# Mutating a minibinder against proline iminopeptidase

The target is a proline iminopeptidase from Pseudomonadota, possibly just one domain of it.

Target sequence: MADRDPLTFGIAQRHLDALRQVFARHATIDQVLIFGSRARGTARPGSDIDLAVVAPQMTDAEFSTLWNEIDALPILFKIDLLHWDRITNPALKDNALRDGRPLGSPAPLQTKTTEHS

Our starting point is a helical minibinder of 67 residues: QPSPREVVRRLGERYRDASPAEFKRAAREFLDRLLARGEADEEEYREYVELAERRLEALRERARRQQ

The predicted pose of the binder on its target:
């Protein structure tokens, strides 16, 4: 079940591999966060994949290129890709900050914040 | 109920000339309806997804050749 699989967030390994390969092509990315139901462990089989890229140096043009590369992947789940540094919706940013975990890491990004508290 | 393989085959035939984006949208809508109606358990859903993604990849490859 997706909610019992915190390191993969209920995402098939083939999908994680494909996503990571795309992200690796963009040196401006500091971190990729997963958030939403998959990060909370409440995802259903058809749940969206909600991602945010932490990339202060990434231009809008590069983000658009990244978005198109992700959209072209043979992944049927809807992928909501956000540029963390450009999020203007306070509720969305708060939710992502609260729930966000590093994609493909055992330690969530929010762990960095709580690690020095 | 037809098997996941037969269902995806029929979907592929309906969308044989579709762009990858058109097929992706149609497959997603179909799978969402399947779940909403309780017509697939979680394992069946995964199988549907995997088979449809293989079809989607084939369509992506076709579209790439046409560019």
């Amino acid at each position: 079940m997706a909610d019992r699989d915190p390191l993969t967030f209920g995402i098939a390994q083939r999908h994680l591999d494909a996503l990571r390969q795309v992200f690796a092509r963009h040196a401006t990315i500091d971190q990729v966060l997963i958030f939403g139901s998959r990060a909370r462990g409440t995802a259903r089989p058809g749940s969206d994949i909600d991602l945010a890229v932490v990339a202060p140096q990434m231009t809008d043009a590069e983000f658009s290129t990244l978005w198109n590369e992700i959209d072209a992947l043979p992944i049927l789940f809807k992928i909501d890709l956000l540029h963390w540094d450009r999020i203007t919706n306070p509720a969305l940013k708060d939710n992502a900050l609260r729930d966000g975990r590093p994609l493909g890491s055992p330690a969530p990004l929010q762990t960095k914040t709580t690690e020095h508290s | 109920q037809p098997s996941p393989r037969e269902v995806v085959r029929r979907l592929g035939e309906r969308y044989r000339d579709a762009s990858p984006a058109e097929f992706k949208r149609a497959a997603r809508e179909f799978l969402d309806r399947l779940l909403a109606r309780g017509e697939a358990d979680e394992e069946e859903y995964r199988e549907y997804v995997e088979l449809a993604e293989r079809r989607l990849e084939a369509l992506r490859e076709r579209a790439r050749r046409q560019q």

The site centers on the target's loop from L73 to K78, flanked by helical residues R14, H15, D71 and A72 and a second loop carrying P45 and G46. The binder faces it with helices 2 and 3.

All structures and binding effects here are computed, and none is measured at the bench. Each variant is made from, and compared with, the best design so far, the incumbent. Mutations are always in the binder.

1. What does P4A do in helix 1? Predicted affinity rises, and this variant becomes the incumbent. Neither proline nor alanine stays in touch with the target, so any effect is presumably indirect. Elsewhere, binder K24 and V49 now meet target L76, and binder R60 takes over from K24 in hydrogen bonding to the backbone of target D71.

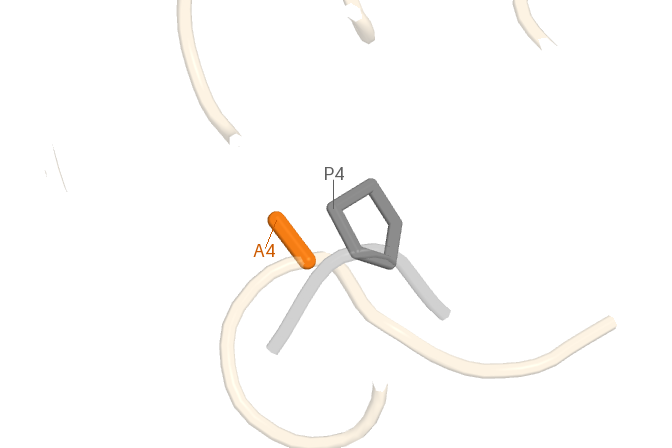
Binder mutation P4A, old side chain gray and new orange, with no target residue near enough to appear in blue. Here and below, any dashes link polar atoms that lie close in one sampled model; the text follows the consensus of the predictions, so the two can differ.

2. How does A52V fare in helix 3? The variant is predicted to bind more weakly and is dropped. Valine rests against target L76, which alanine only grazes, but binder A27 loses that same leucine and binder L35 loses target P45. A side chain that branches so near the backbone may fit awkwardly here, displacing its neighbors.

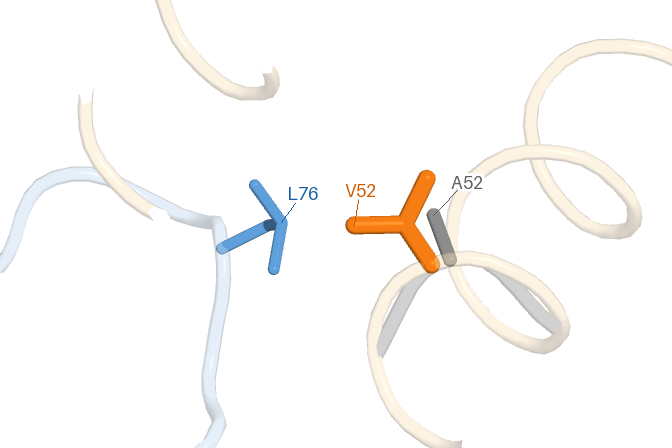
A52V with target L76.

3. What happens with R28D in helix 2? Predicted affinity falls sharply, so arginine stays. It forms a salt bridge with target D48 and lies against target F77, whereas the aspartate variant cannot be placed reliably on the target. A short, negative side chain probably lacks the reach and may be repelled by D48.

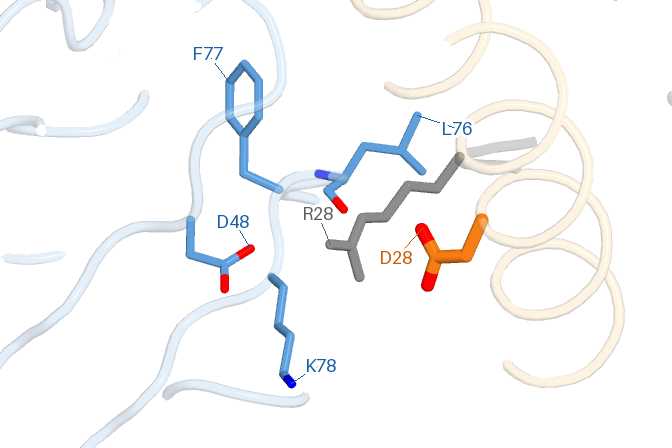
R28D with target D48, L76, F77 and K78.

4. What about Y45A in helix 3? Predicted affinity holds about level, and the incumbent stands. The tyrosine covers target P45, G46 and F77, and alanine gives all of that up. Binder K24 and R28, however, gain hydrogen bonds to the target backbone at D71, L73 and L76, which may offset the missing ring.

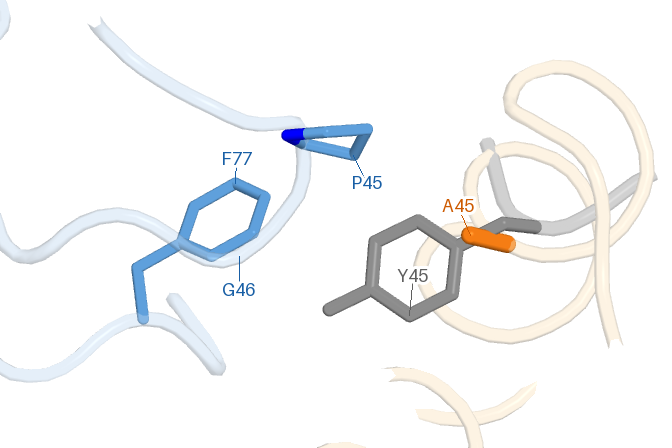
Y45A with target P45, G46 and F77.

5. How does K24V play out in helix 2? Predicted affinity falls, and lysine is retained. Both side chains lean on target L76, so the contacts offer no clear explanation. One possibility is that valine forfeits the backbone hydrogen bonds that lysine makes in several other models.

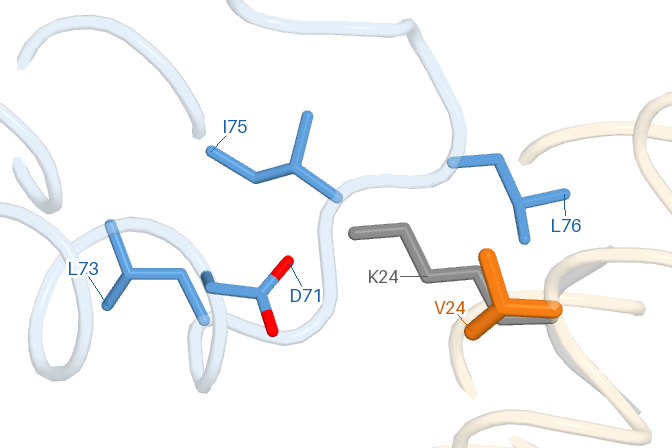
K24V with target D71, L73, I75 and L76.

6. What follows from E53R in helix 3? This variant is predicted to bind far more weakly and is discarded. The glutamate forms a salt bridge with target R14, hydrogen bonds to target H15 and the L76 backbone, and nestles against target P74 through L76. With arginine, no dependable binding arrangement emerges. Its bulk and positive charge probably suit neither this crowded spot nor the neighboring R14.

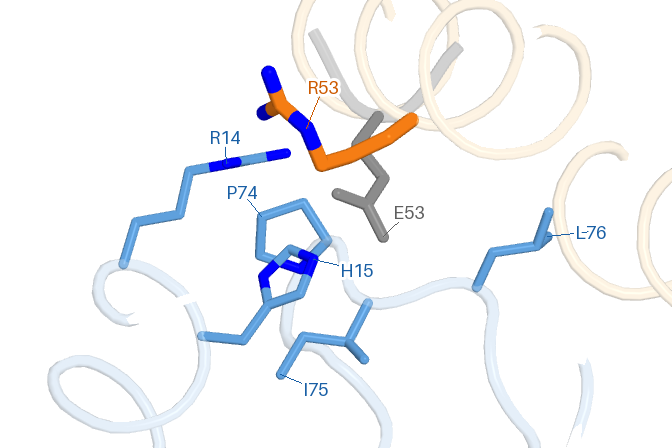
E53R with target R14, H15, P74, I75 and L76.

7. What does the pair Y45F/R46L do in helix 3? Predicted affinity rises, and both mutations carry forward. Phenylalanine covers target P45, G46 and F77 just as tyrosine does, without the hydroxyl. Leucine brushes target P45, where arginine has no lasting contact. Binder K24 and R28 also gain hydrogen bonds to the target backbone, though some nonpolar contacts elsewhere disappear. A less polar face may suit this patch, but neither mutation can be credited alone.

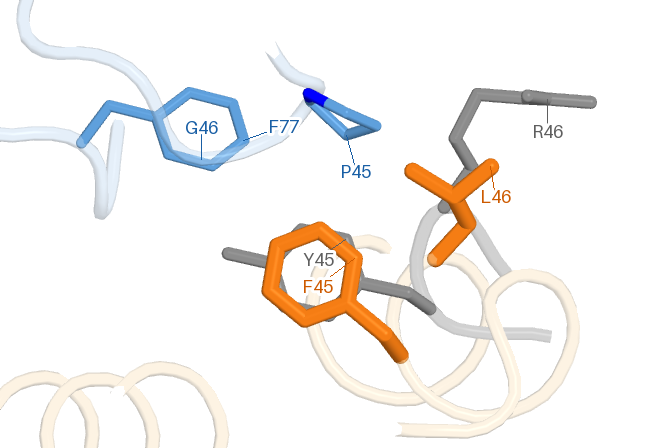
Y45F/R46L with target P45, G46 and F77.

8. Does E42D make a difference in helix 3? Predicted affinity falls, so glutamate stays. Both acids sit against target P45 and carry the same charge. The contacts leave the loss unexplained, although aspartate's shorter reach and lower helix propensity are plausible causes.

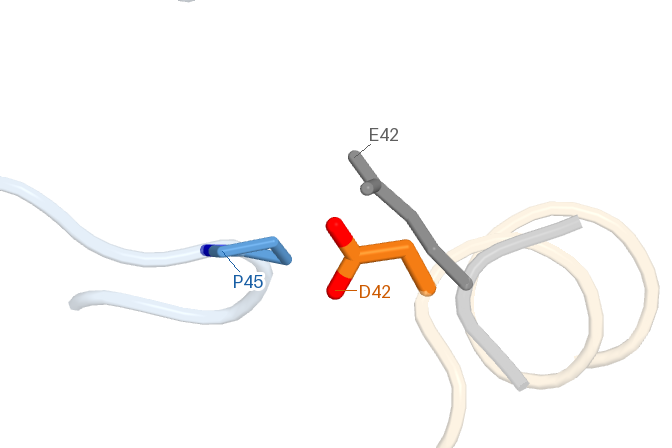
E42D with target P45.

9. How does R28H/E42L fare across helices 2 and 3? The pair is predicted to bind much more weakly, and neither mutation is kept. In the incumbent, R28 hydrogen bonds to the backbone of target I75, L76 and F77, while histidine merely skims target L76 and K78. Leucine preserves the glutamate's contact with target P45, and binder R60 slips off target P74. The lost hydrogen bonds are a reasonable suspect, but the leucine could share the blame.

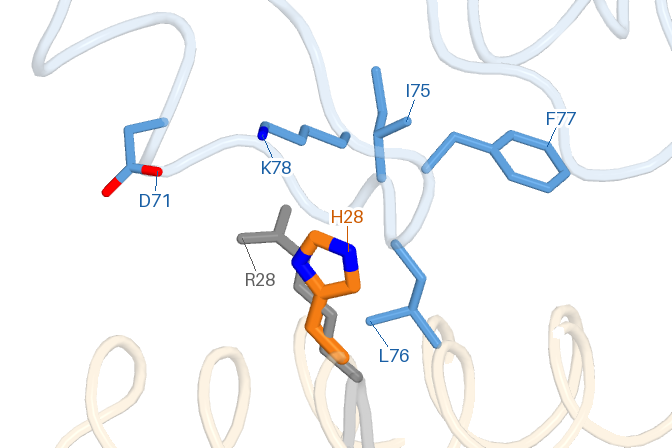
R28H with target D71, I75, L76, F77 and K78.

10. And R28Q? Predicted affinity is essentially unchanged, and the incumbent keeps its arginine. Glutamine gives up the bonds to target I75 and F77, but still hydrogen bonds to the L76 backbone and lies against that residue. Binder R25 also picks up a salt bridge with target D71. A flexible donor that reaches the loop seems sufficient here, even without a charge.

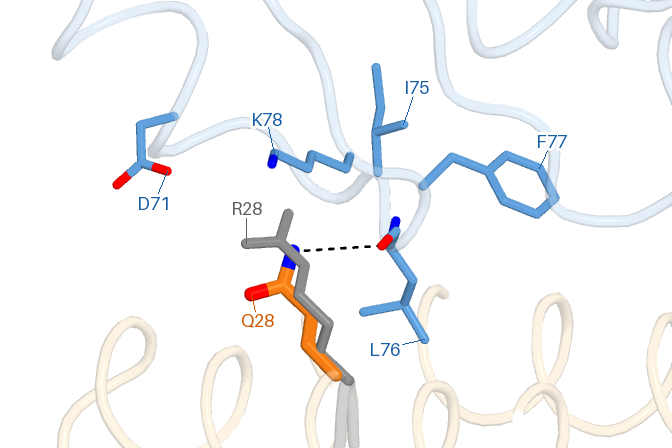
R28Q with target D71, I75, L76, F77 and K78.

11. What comes of Q66A, near the end of helix 3? Predicted affinity stays much the same, and the mutation is not adopted. Neither residue engages the target, consistent with a position outside the interface.

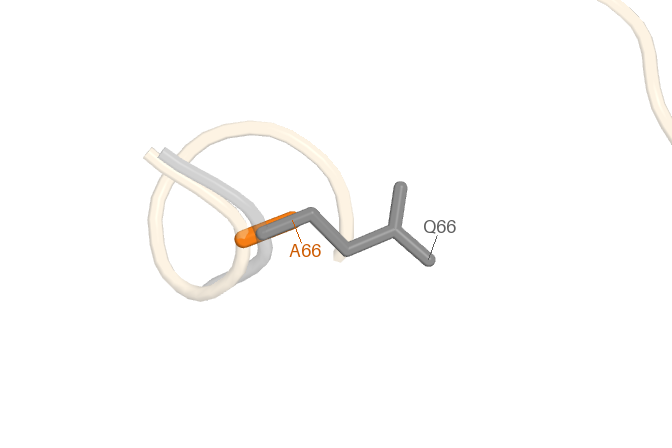
Q66A, with no target residue close enough to draw.

12. What does R60Q do in helix 3? The variant is predicted to bind more tightly and becomes the incumbent. Glutamine keeps arginine's hydrogen bond to the backbone of target A72 while letting go of target P74, and binder E50 comes to rest against target R14. A smaller, neutral donor may supply the same bond with less crowding.

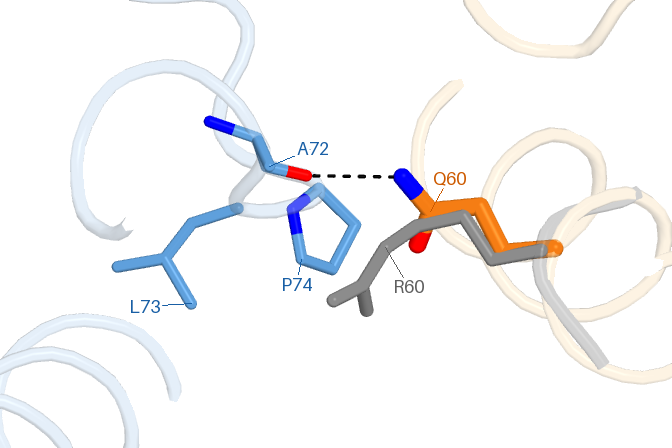
R60Q with target A72, L73 and P74.

13. How does A52L fare? Predicted affinity rises, and the leucine carries forward. It turns alanine's glancing touch on target L76 into a full nonpolar contact, with no losses elsewhere. Leucine branches farther from the backbone than valine and is more at home in a helix, which may explain their opposite outcomes, although they were tried in different incumbents.

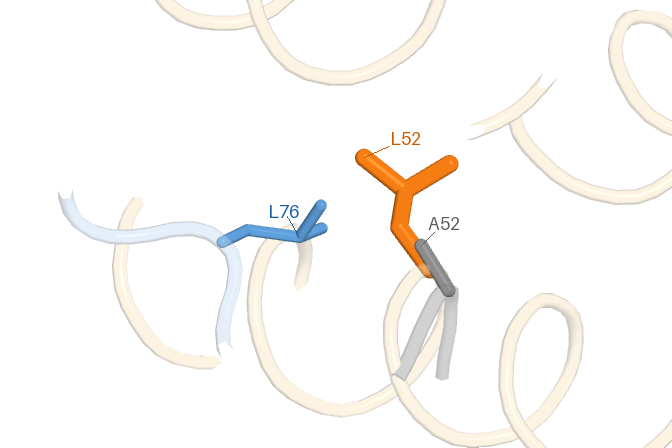
A52L with target L76.

14. What happens with E53Q? Predicted affinity barely moves, so glutamate remains. Glutamine loses the salt bridge to target R14, the hydrogen bond to H15 and the contacts with P74 and I75. It still touches target H15 and L76 and hydrogen bonds to the L76 backbone. Meanwhile, binder E50 forms a salt bridge with target R14, and binder R54 forms one with target D5, albeit near R14's like charge. These rearrangements may compensate for the missing acid.

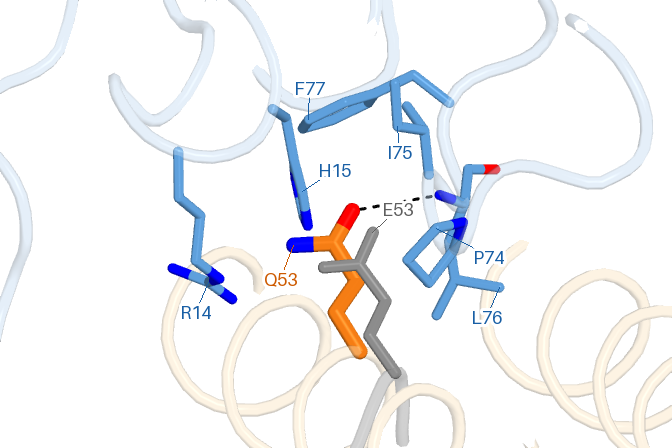
E53Q with target R14, H15, P74, I75, L76 and F77.

15. And E53V? Predicted affinity falls steeply, and the variant is set aside. Valine still touches target H15 and L76, but loses glutamate's salt bridge and hydrogen bonds, even as binder E57 pairs with target R14. Since glutamine is tolerated, the bond to the L76 backbone looks more important than the charge, though valine's shape may also hurt.

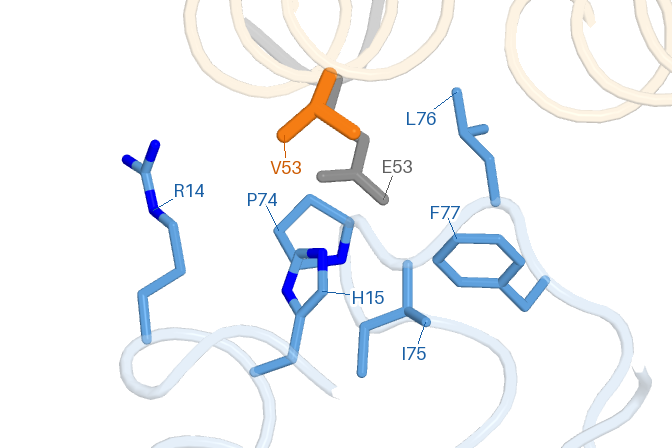
E53V with target R14, H15, P74, I75, L76 and F77.

16. Does E47Q matter in helix 3? Predicted affinity is about the same, leaving the incumbent in place. Neither side chain holds a contact with the target, so removing the charge apparently costs little.

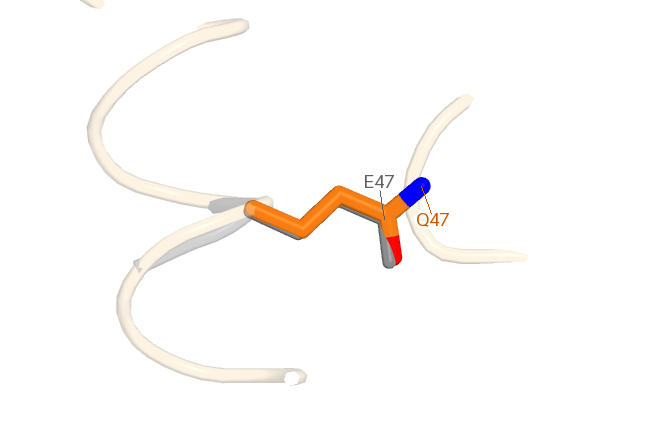
E47Q, with no target residue close enough to draw.

17. What about E47Y? Predicted affinity again holds steady, and glutamate is kept. Even a large aromatic ring finds no lasting partner on the target, suggesting that this position points away from it.

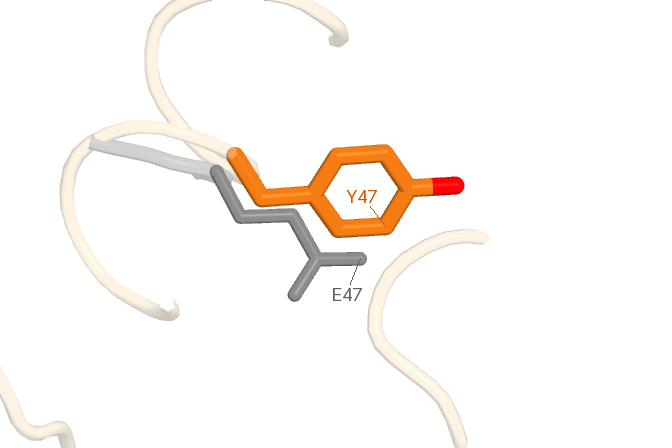
E47Y, with no target residue close enough to draw.

18. What does L56A do in helix 3? The variant is predicted to bind more weakly, so leucine stays. Leucine sits against the ring of target P74, which alanine scarcely reaches. Binder K24 regains contact with target L76, but that apparently cannot replace the lost nonpolar cover.

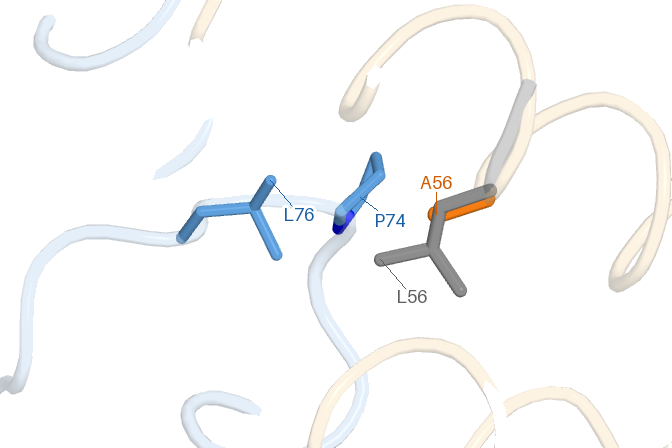
L56A with target P74 and L76.

The best design overall is variant 13, carrying P4A/Y45F/R46L/A52L/R60Q. It is predicted to bind far more tightly than the starting design, and its interface is modelled with confidence.

Final sequence: QPSAREVVRRLGERYRDASPAEFKRAAREFLDRLLARGEADEEEFLEYVELLERRLEALQERARRQQ

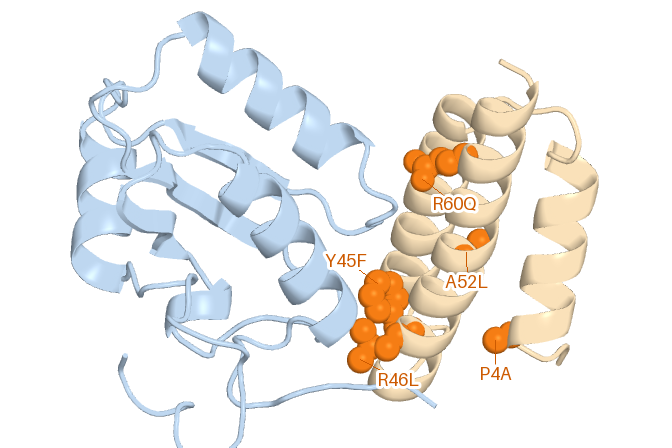
The final complex, target pale blue and binder pale orange, with side chains that differ from the start as orange spheres.

So what does this target want from a binder? The predictions favor hydrogen bonds to the exposed backbone from target D71 to F77, supplied by binder K24, R28, E53 and Q60. Position 53 does best with glutamate or glutamine, and position 28 with arginine or glutamine, all long enough to reach the loop. At 60, glutamine is preferred to arginine.

They also favor nonpolar cover for that loop's side chains. Binder L52 joins A27 and L31 around target L76, L56 covers target P74, and V49 meets target F77. At the other edge, binder F45 lies over target P45 and G46, while E42 and L46 reach target R4. The F45/L46 pair is favored together, though an aromatic ring at 45 is not essential in the earlier design.

The predictions argue against arginine or valine at 53, aspartate at 28 or 42, valine at 24 or 52, alanine at 56, and the R28H/E42L combination. Positions 47 and 66 appear indifferent to the mutations tried, while alanine at 4 is favored despite lying away from the target.